# Fitting a minibinder to a HEAT repeat surface

A tyrosine stands out from a helix of this bacterial HEAT repeat domain-containing protein, offering a ring to pack against and a hydroxyl to hydrogen-bond with. Arginines and a tryptophan share the site.

The target: MINSAEEFVLLRTSEARNEYIRAAHEEAPDIVWMDIISRFPEMREWVARNRTVPLNILEILARDMNESVRATVASKRKLSPELFDLLSQDMSESVRERVACNKKVPAHILKRLANDPVRFVREAALKRMENY

The starting 80-residue minibinder: DKEFDALIKIRRKYIKIAKSPDKDLDDEIIALYKEPEDLIKIINKDNGIEEFDPMDYSDAGIIKYDLYHMMRYLRKRLAQ

Folding the sequences together gives this model.
């Protein structure tokens, strides 16, 4: 378990294999996740990347100013229907593309993305529909 | 693990290039497209991320995710 924001940062930035990998796998208390998000904005994408990060933290990160953070959230398989809907309407076409590629995307959202104004978002949605 | 060791070497190269002064960076970014048979070909082929699974949490998957983001960052700098 990761027990502090400083520990997460050290693990994430480590060149040691066992430490670098821990930042992607290990749980942390909600207070630690919130502390990272507040004090280390550059780490928010890696918080979203962590396989154990809870949905309430992902809900916060889905509204982050950085499109890379929101795109990472859009890739997560445990998103709620509400988060899929929010991210599918994101101003960033990269975020919308990530929703279209997500294996858990609801069908009605995928159909809407097949009509997206941006061609590569439409193409991603149509290709995903072939394998739905 | 041979795959992880190869990927970590590529990651170190990208970090060095990302820290370079902007003037030198343009030449080094162009050189990234010429890396032989490395992970760059896989990442470039998967610009749409379709064959690259961002939720692959194997050791190799985790570092491929880093390389993907570093490559995208460096490509954006080149396009400016």
């Amino acid at each position: 378990m990761i027990n502090s924001a400083e520990e997460f940062v050290l693990l994430r930035t480590s060149e040691a294999r066992n430490e670098y990998i821990r930042a992607a796998h290990e749980e942390a208390p909600d207070i630690v996740w919130m502390d990272i998000i507040s004090r280390f904005p550059e780490m928010r994408e890696w918080v979203a990347r962590n396989r154990t990060v809870p949905l309430n933290i992902l809900e916060i990160l889905a509204r982050d100013m950085n499109e890379s953070v929101r795109a990472t959230v859009a890739s997560k398989r445990k998103l709620s229907p509400e988060l899929f809907d929010l991210l599918s309407q994101d101003m960033s076409e990269s975020v919308r593309e990530r929703v279209a590629c997500n294996k858990k995307v609801p069908a009605h959202i995928l159909k809407r993305l097949a009509n997206d104004p941006v061609r590569f978002v439409r193409e991603a949605a149509l290709k995903r529909m072939e394998n739905y | 693990d041979k795959e992880f060791d190869a990927l970590i070497k590529i990651r170190r190269k990208y970090i060095k290039i990302a820290k370079s002064p902007d003037k030198d960076l343009d030449d080094e970014i162009i050189a990234l497209y010429k890396e032989p048979e490395d992970l760059i070909k896989i990442i470039n082929k998967d610009n749409g991320i379709e064959e690259f699974d961002p939720m692959d949490y194997s050791d190799a998957g985790i570092i491929k995710y880093d390389l993907y983001h570093m490559m995208r960052y460096l490509r954006k700098r080149l396009a400016q």

All structures and binding verdicts here are computed rather than measured. Each variant makes swaps in the binder and is compared with the parent sequence, meaning the best design so far.

## The binder's loop and third helix

Problem: Do P to H at position 54 and D to V at position 66 strengthen, weaken or preserve binding?

Solution: They weaken it, by this estimate, leaving no reliable docking. In the parent sequence, loop residue P54 hydrogen-bonds through its backbone to target R49, while D66 on helix 3 makes a salt bridge to target R12 and a hydrogen bond to target Y20. Valine can make neither of D66's bonds, though either swap could be responsible.

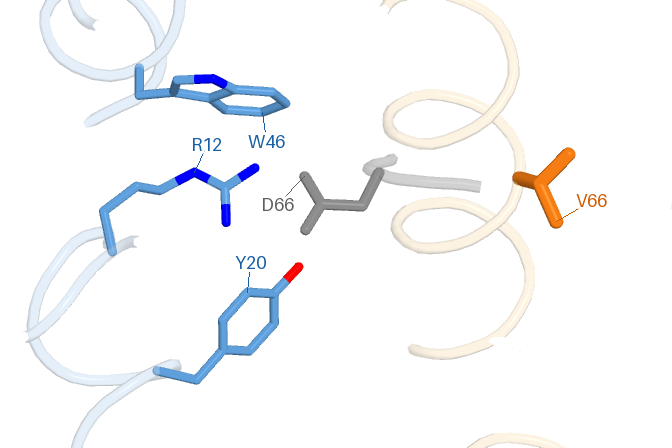
D to V at position 66 overlaid on the parent pose near target R12, Y20 and W46, with the old side chain gray, the new orange and target residues blue. Dashes in these pictures mark polar contacts in a single prediction; the description keeps to bonds found in a majority of the models.

Problem: Do I to V at position 62 and K to L at position 76 weaken binding?

Solution: No, predicted binding looks unaffected. The smaller valine still nestles against target Y20, I21 and A24. Leucine gives up a salt bridge and only grazes target E67, suggesting that bridge is dispensable. Ties are not carried forward.

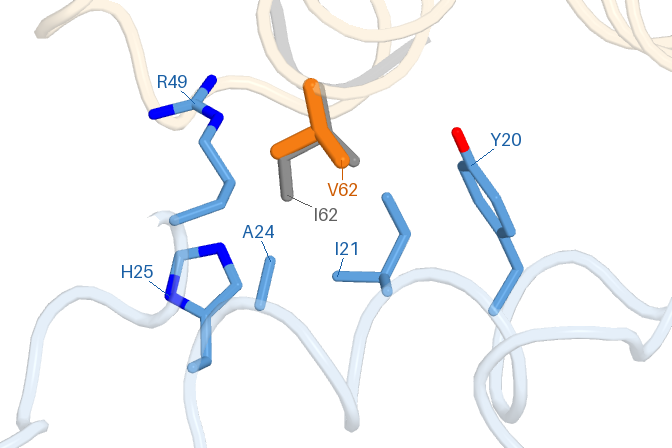
I to V at position 62, beside target Y20, I21 and A24.

Problem: With M to K at position 55 and D to Y at position 56, binding stays about equal. True or false?

Solution: False; the variant is predicted to bind worse, and its placement is uncertain. Binder M55 lies against target S75, K76 and R77, where a lysine may be repelled. Tyrosine could also disturb the loop's backbone bond to target R49.

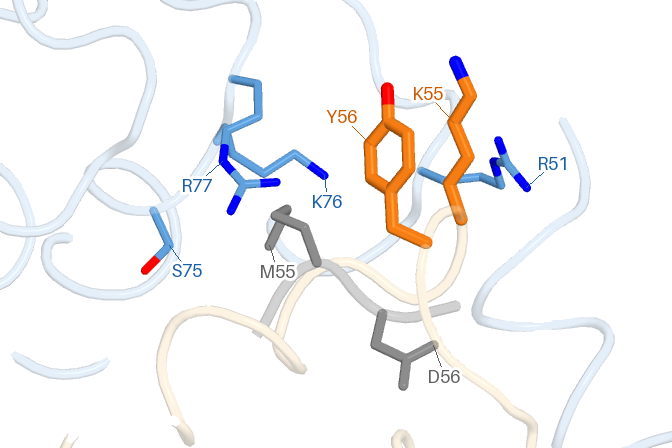
M to K at position 55 and D to Y at position 56, overlaid near target R51, K76 and R77.

Problem: Is combining F to T at position 4, I to V at position 62 and D to F at position 66 neutral?

Solution: No, it's predicted to be detrimental, and no convincing complex forms. The valine is tolerated elsewhere, so suspicion falls on removing binder F4's ring from target R17, or binder D66's charge from target R12.

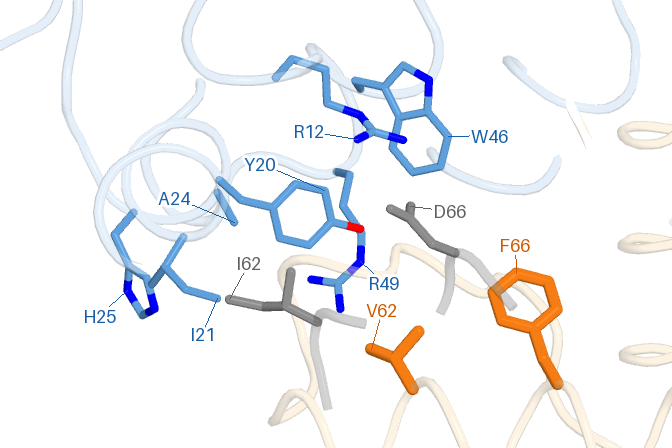
I to V at position 62 and D to F at position 66, overlaid near target R12, Y20 and W46.

## Contacts across the loop and flanking helices

Problem: Do R to K at position 12, N to A at position 47 and I to K at position 49 leave binding intact?

Solution: Yes, essentially untouched in the model. Binder K12 still meets target E15, though without arginine's salt bridge. Position 47 has no lasting contact either way, and position 49 lets go of target R98, apparently at little cost.

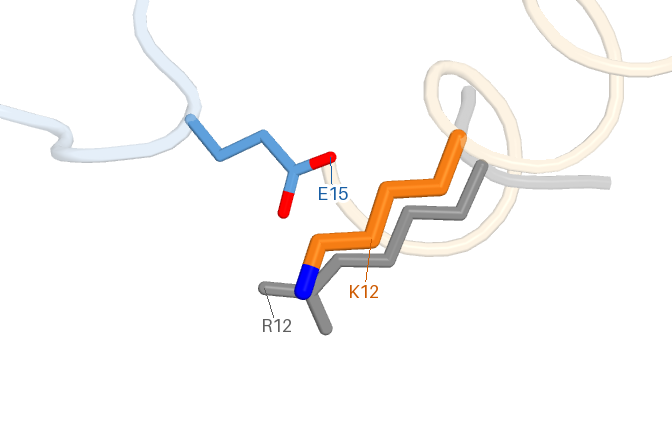
R to K at position 12, beside target E15.

Problem: What is your best estimate for D to Y at position 56 with Y to M at position 57: stronger, weaker or preserved binding?

Solution: Weaker, by this estimate, with no dependable pose. Binder Y57 rests against target R49 and R51 and hydrogen-bonds with target H25, R49 and K76. Lacking both ring and hydroxyl, methionine probably cannot sustain that network, though the neighboring swap may contribute.

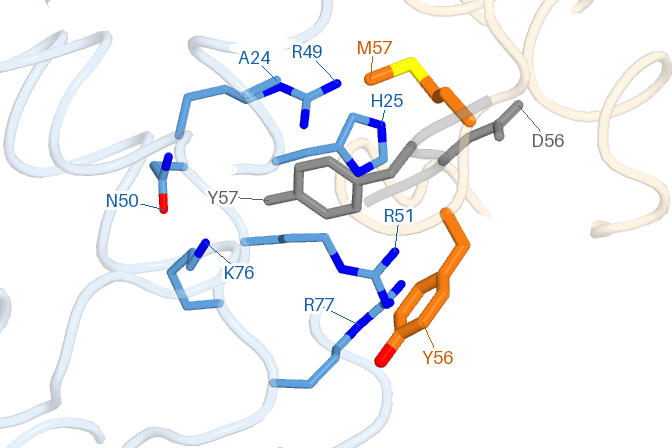
Y to M at position 57 and D to Y at position 56, overlaid near target H25, R49 and K76.

Problem: Do M to L at position 55 and I to P at position 63 weaken binding?

Solution: Yes, they are predicted to, and the docking becomes uncertain. Binder I63 touches target Y20 from helix 3. Proline lacks the backbone hydrogen that helices use and may distort this one, while leucine might fit less well against target S75, K76 and R77.

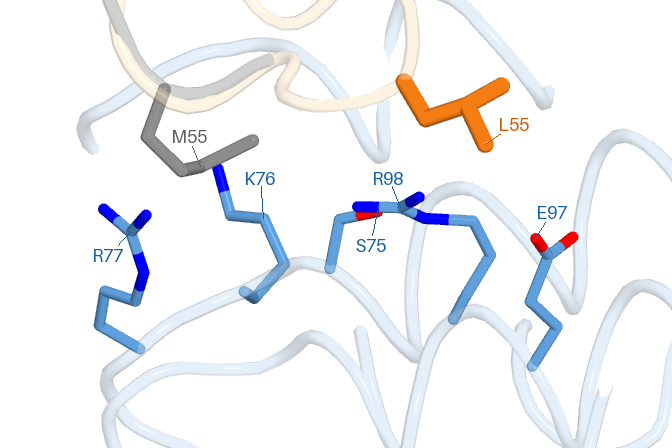
M to L at position 55, overlaid near target S75, K76 and R77.

Problem: A variant with D to P at position 53 and D to N at positions 56 and 66 binds about as well as the parent sequence. True or false?

Solution: False; it is expected to bind worse and finds no clear placement. Removing these acids forfeits salt bridges from position 53 to target R77 and from 66 to target R12. Asparagine keeps roughly aspartate's shape, hinting that charge matters, although proline complicates the comparison.

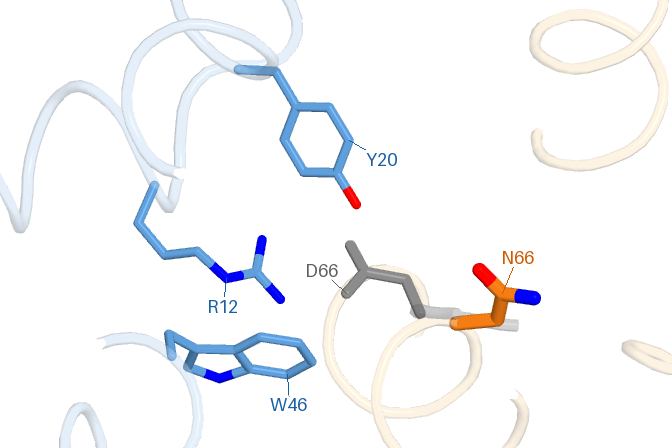
D to N at position 66, overlaid near target R12, Y20 and W46.

Problem: Are E to H at position 50, D to E at position 59 and D to N at position 66 neutral together?

Solution: No, they're computed to be detrimental, without a trustworthy pose. Binder E50 touches target K127 and binder D59 pairs with target R17, so both contacts could suffer. Glutamate keeps its charge, however, making the lost acid at 66 the recurring suspect.

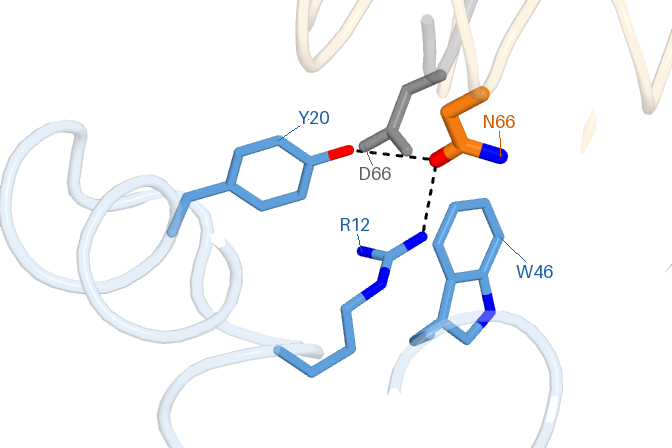
D to N at position 66, with target R12, Y20 and W46.

Problem: Do R to E at position 12 and D to I at position 59 leave binding intact?

Solution: No, they impair predicted binding and leave the pose in doubt. The first puts an acid beside target E15, plausibly turning attraction into repulsion. The second removes the salt bridge to target R17. Their effects cannot be separated here.

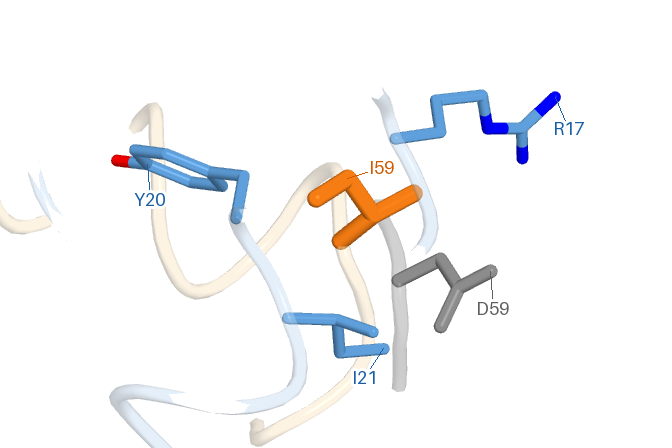
D to I at position 59, with target R17, Y20 and I21.

Problem: Would you expect I to D at position 49, Y to L at position 57 and Y to H at position 65 to strengthen, weaken or preserve binding?

Solution: Weaken, by this estimate, and no reliable complex emerges. Leucine cannot reproduce binder Y57's side-chain hydrogen bonds, and histidine may underfill binder Y65's place against target W46, R49 and T72. Position 49's contact with target R98 already looks expendable, so the tyrosines are likelier causes.

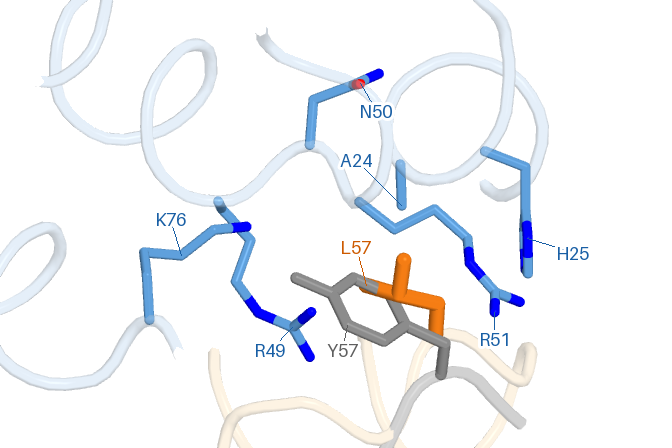
Y to L at position 57, overlaid near target H25, R49, R51 and K76.

Problem: Do E to Y at position 50 and H to N at position 69 weaken binding?

Solution: No, modelled binding looks unaffected. Position 50 loses touch with target K127, while asparagine preserves histidine's hydrogen bond and packing with target E45. A smaller hydrogen-bond donor seems sufficient there.

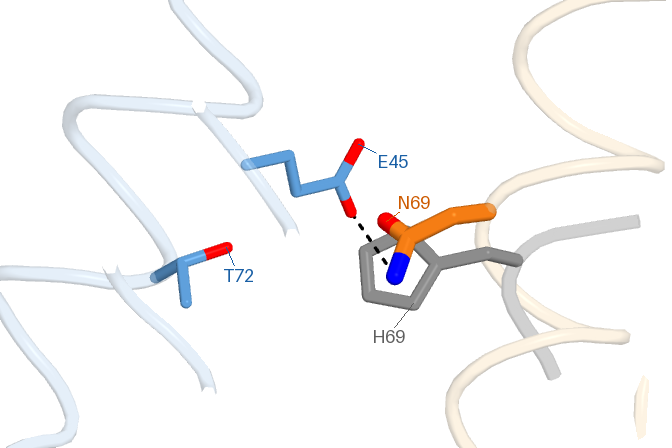
H to N at position 69, with target E45 and T72.

## The binder's first helix and its partners

Problem: With D to I at position 1 and F to W at position 4, the variant and the parent sequence bind about equally. True or false?

Solution: False; the variant is predicted to bind far better and becomes the parent sequence. Position 1 surrenders its salt bridge to target R17 and makes no lasting contact. Where binder F4 touches only R17, W4 spreads across target E15, A16, R17 and Y20 and hydrogen-bonds to the E15 backbone.

More of helix 1 joins in: L7 meets target Y20, I8 meets target E15, and R11 bonds to the target's T13 backbone. This closer seating seems to outweigh losing binder D59's packing and one hydrogen bond from binder Y57 to target R49. Either swap could drive it.

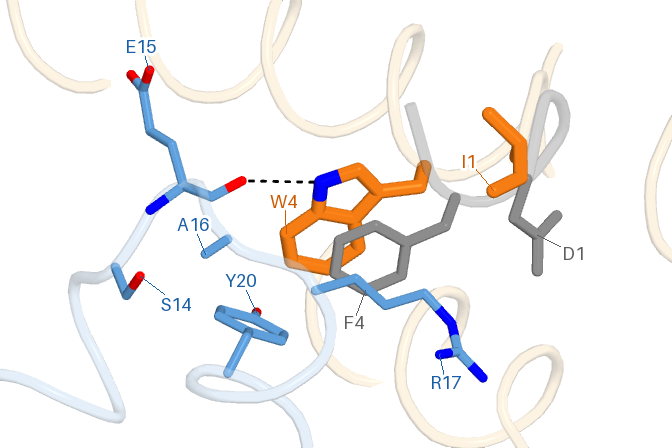
F to W at position 4 and D to I at position 1, with the old binder overlaid on the new pose near target E15, R17 and Y20.

Problem: Is W to L at position 4 with Y to N at position 57 a neutral change?

Solution: No, it's predicted to be severely detrimental, with no credible docking. Both swaps replace broad rings with smaller side chains, probably loosening helix 1 from target E15 and Y20 and the loop from target R49 and R51.

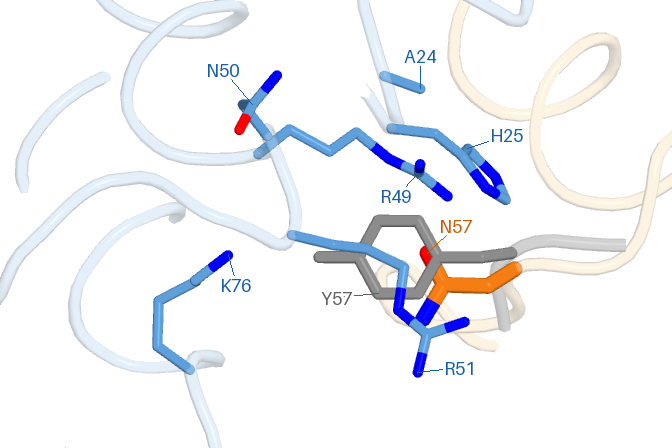
Y to N at position 57, with target H25, R49, R51 and K76.

Problem: Do W to F at position 4 and M to E at position 55 leave binding intact?

Solution: Yes, predicted binding is essentially untouched. Phenylalanine loses the hydrogen bond but covers the same target residues, while glutamate adds a salt bridge to target K76. Either tryptophan is unnecessary for this seating or the swaps offset each other. The parent sequence stays.

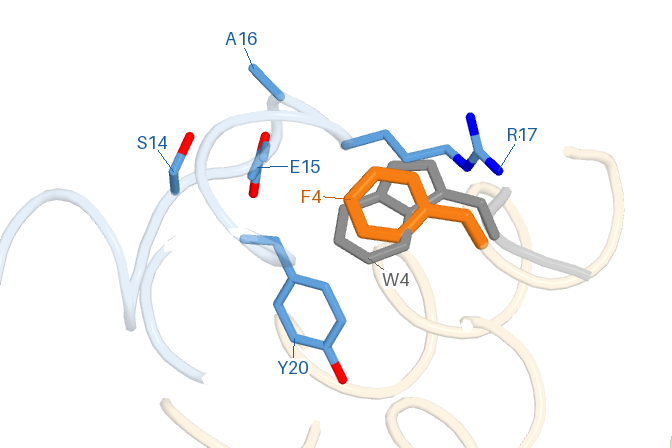
W to F at position 4, with target E15, A16, R17 and Y20.

## Around the target's tyrosine

Problem: Do I to N at position 1, W to F at position 4 and D to L at position 59 strengthen, weaken or preserve binding?

Solution: They strengthen it, by this estimate, and all three are carried forward. Binder N1 only brushes target R17, and F4 keeps tryptophan's packing partners. L59 trades a salt bridge for packing against target R17, Y20 and I21, while binder I62 gains a backbone hydrogen bond to target Y20.

Leucine plausibly suits this patch of ring, aliphatic side chain and arginine stem. Yet the earlier isoleucine variant fares worse, so hydrophobicity alone is no guarantee: side-chain shape, that variant's charge reversal or its different parent sequence could account for the contrast.

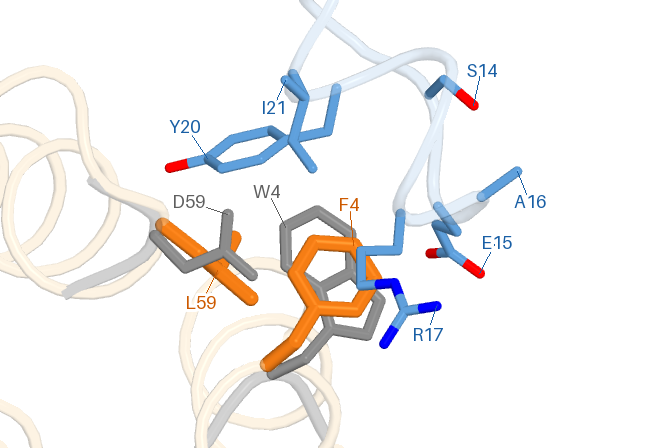
W to F at position 4 and D to L at position 59, with target R17, Y20 and I21.

Problem: Do I to L at position 62 and D to E at position 66 weaken binding?

Solution: No, computed binding looks unaffected, so neither is kept. Leucine retains the contacts with target Y20 and A24 and adds I21. Glutamate preserves the bonds to target R12 and Y20 and reaches W46, supporting the idea that charge matters more than length here.

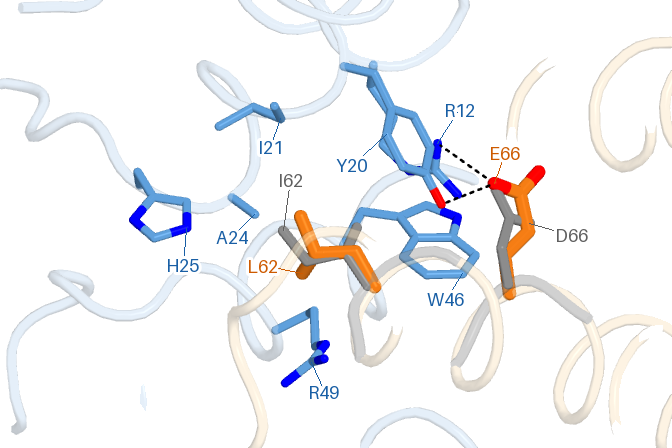
I to L at position 62 and D to E at position 66, with target R12, Y20, A24 and W46.

## The whole interface

The best design carries D to N at position 1 and D to L at position 59, with position 4 back at phenylalanine. It is predicted to bind far better than the start, through a confidently modelled interface.

Its sequence: NKEFDALIKIRRKYIKIAKSPDKDLDDEIIALYKEPEDLIKIINKDNGIEEFDPMDYSLAGIIKYDLYHMMRYLRKRLAQ

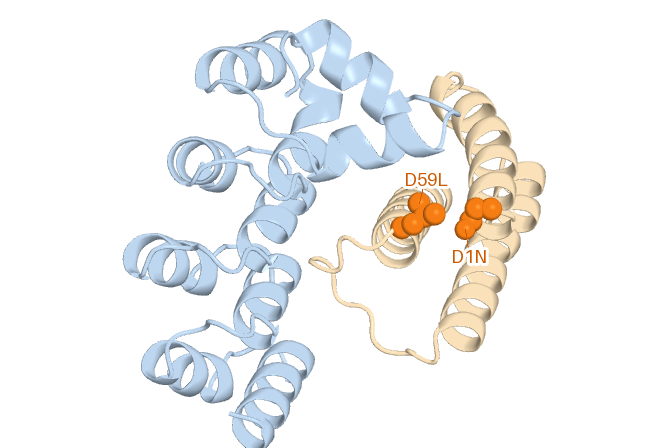
The final complex, with the target pale blue, the binder pale orange and side chains that differ from the start as orange spheres.

The predictions favor a binder that surrounds target Y20 with nonpolar side chains: an aromatic ring at position 4, leucines at 7 and 59, and an aliphatic residue at 62. They also favor an acid at 66 to link target R12 and Y20, and keeping the tyrosines at 57 and 65 against target R49. Binder positions 47, 49, 50 and 76 look more forgiving, and 69 accepts another hydrogen-bond donor.

Because the swaps come in groups, the cautions are inferences. Above all, avoid losing the charge at binder position 66 or the rings at 4 and 57. Be wary also of proline within helix 3, tyrosine at 56, a positive charge at 55 facing target K76 and R77, and a negative one at 12 facing target E15.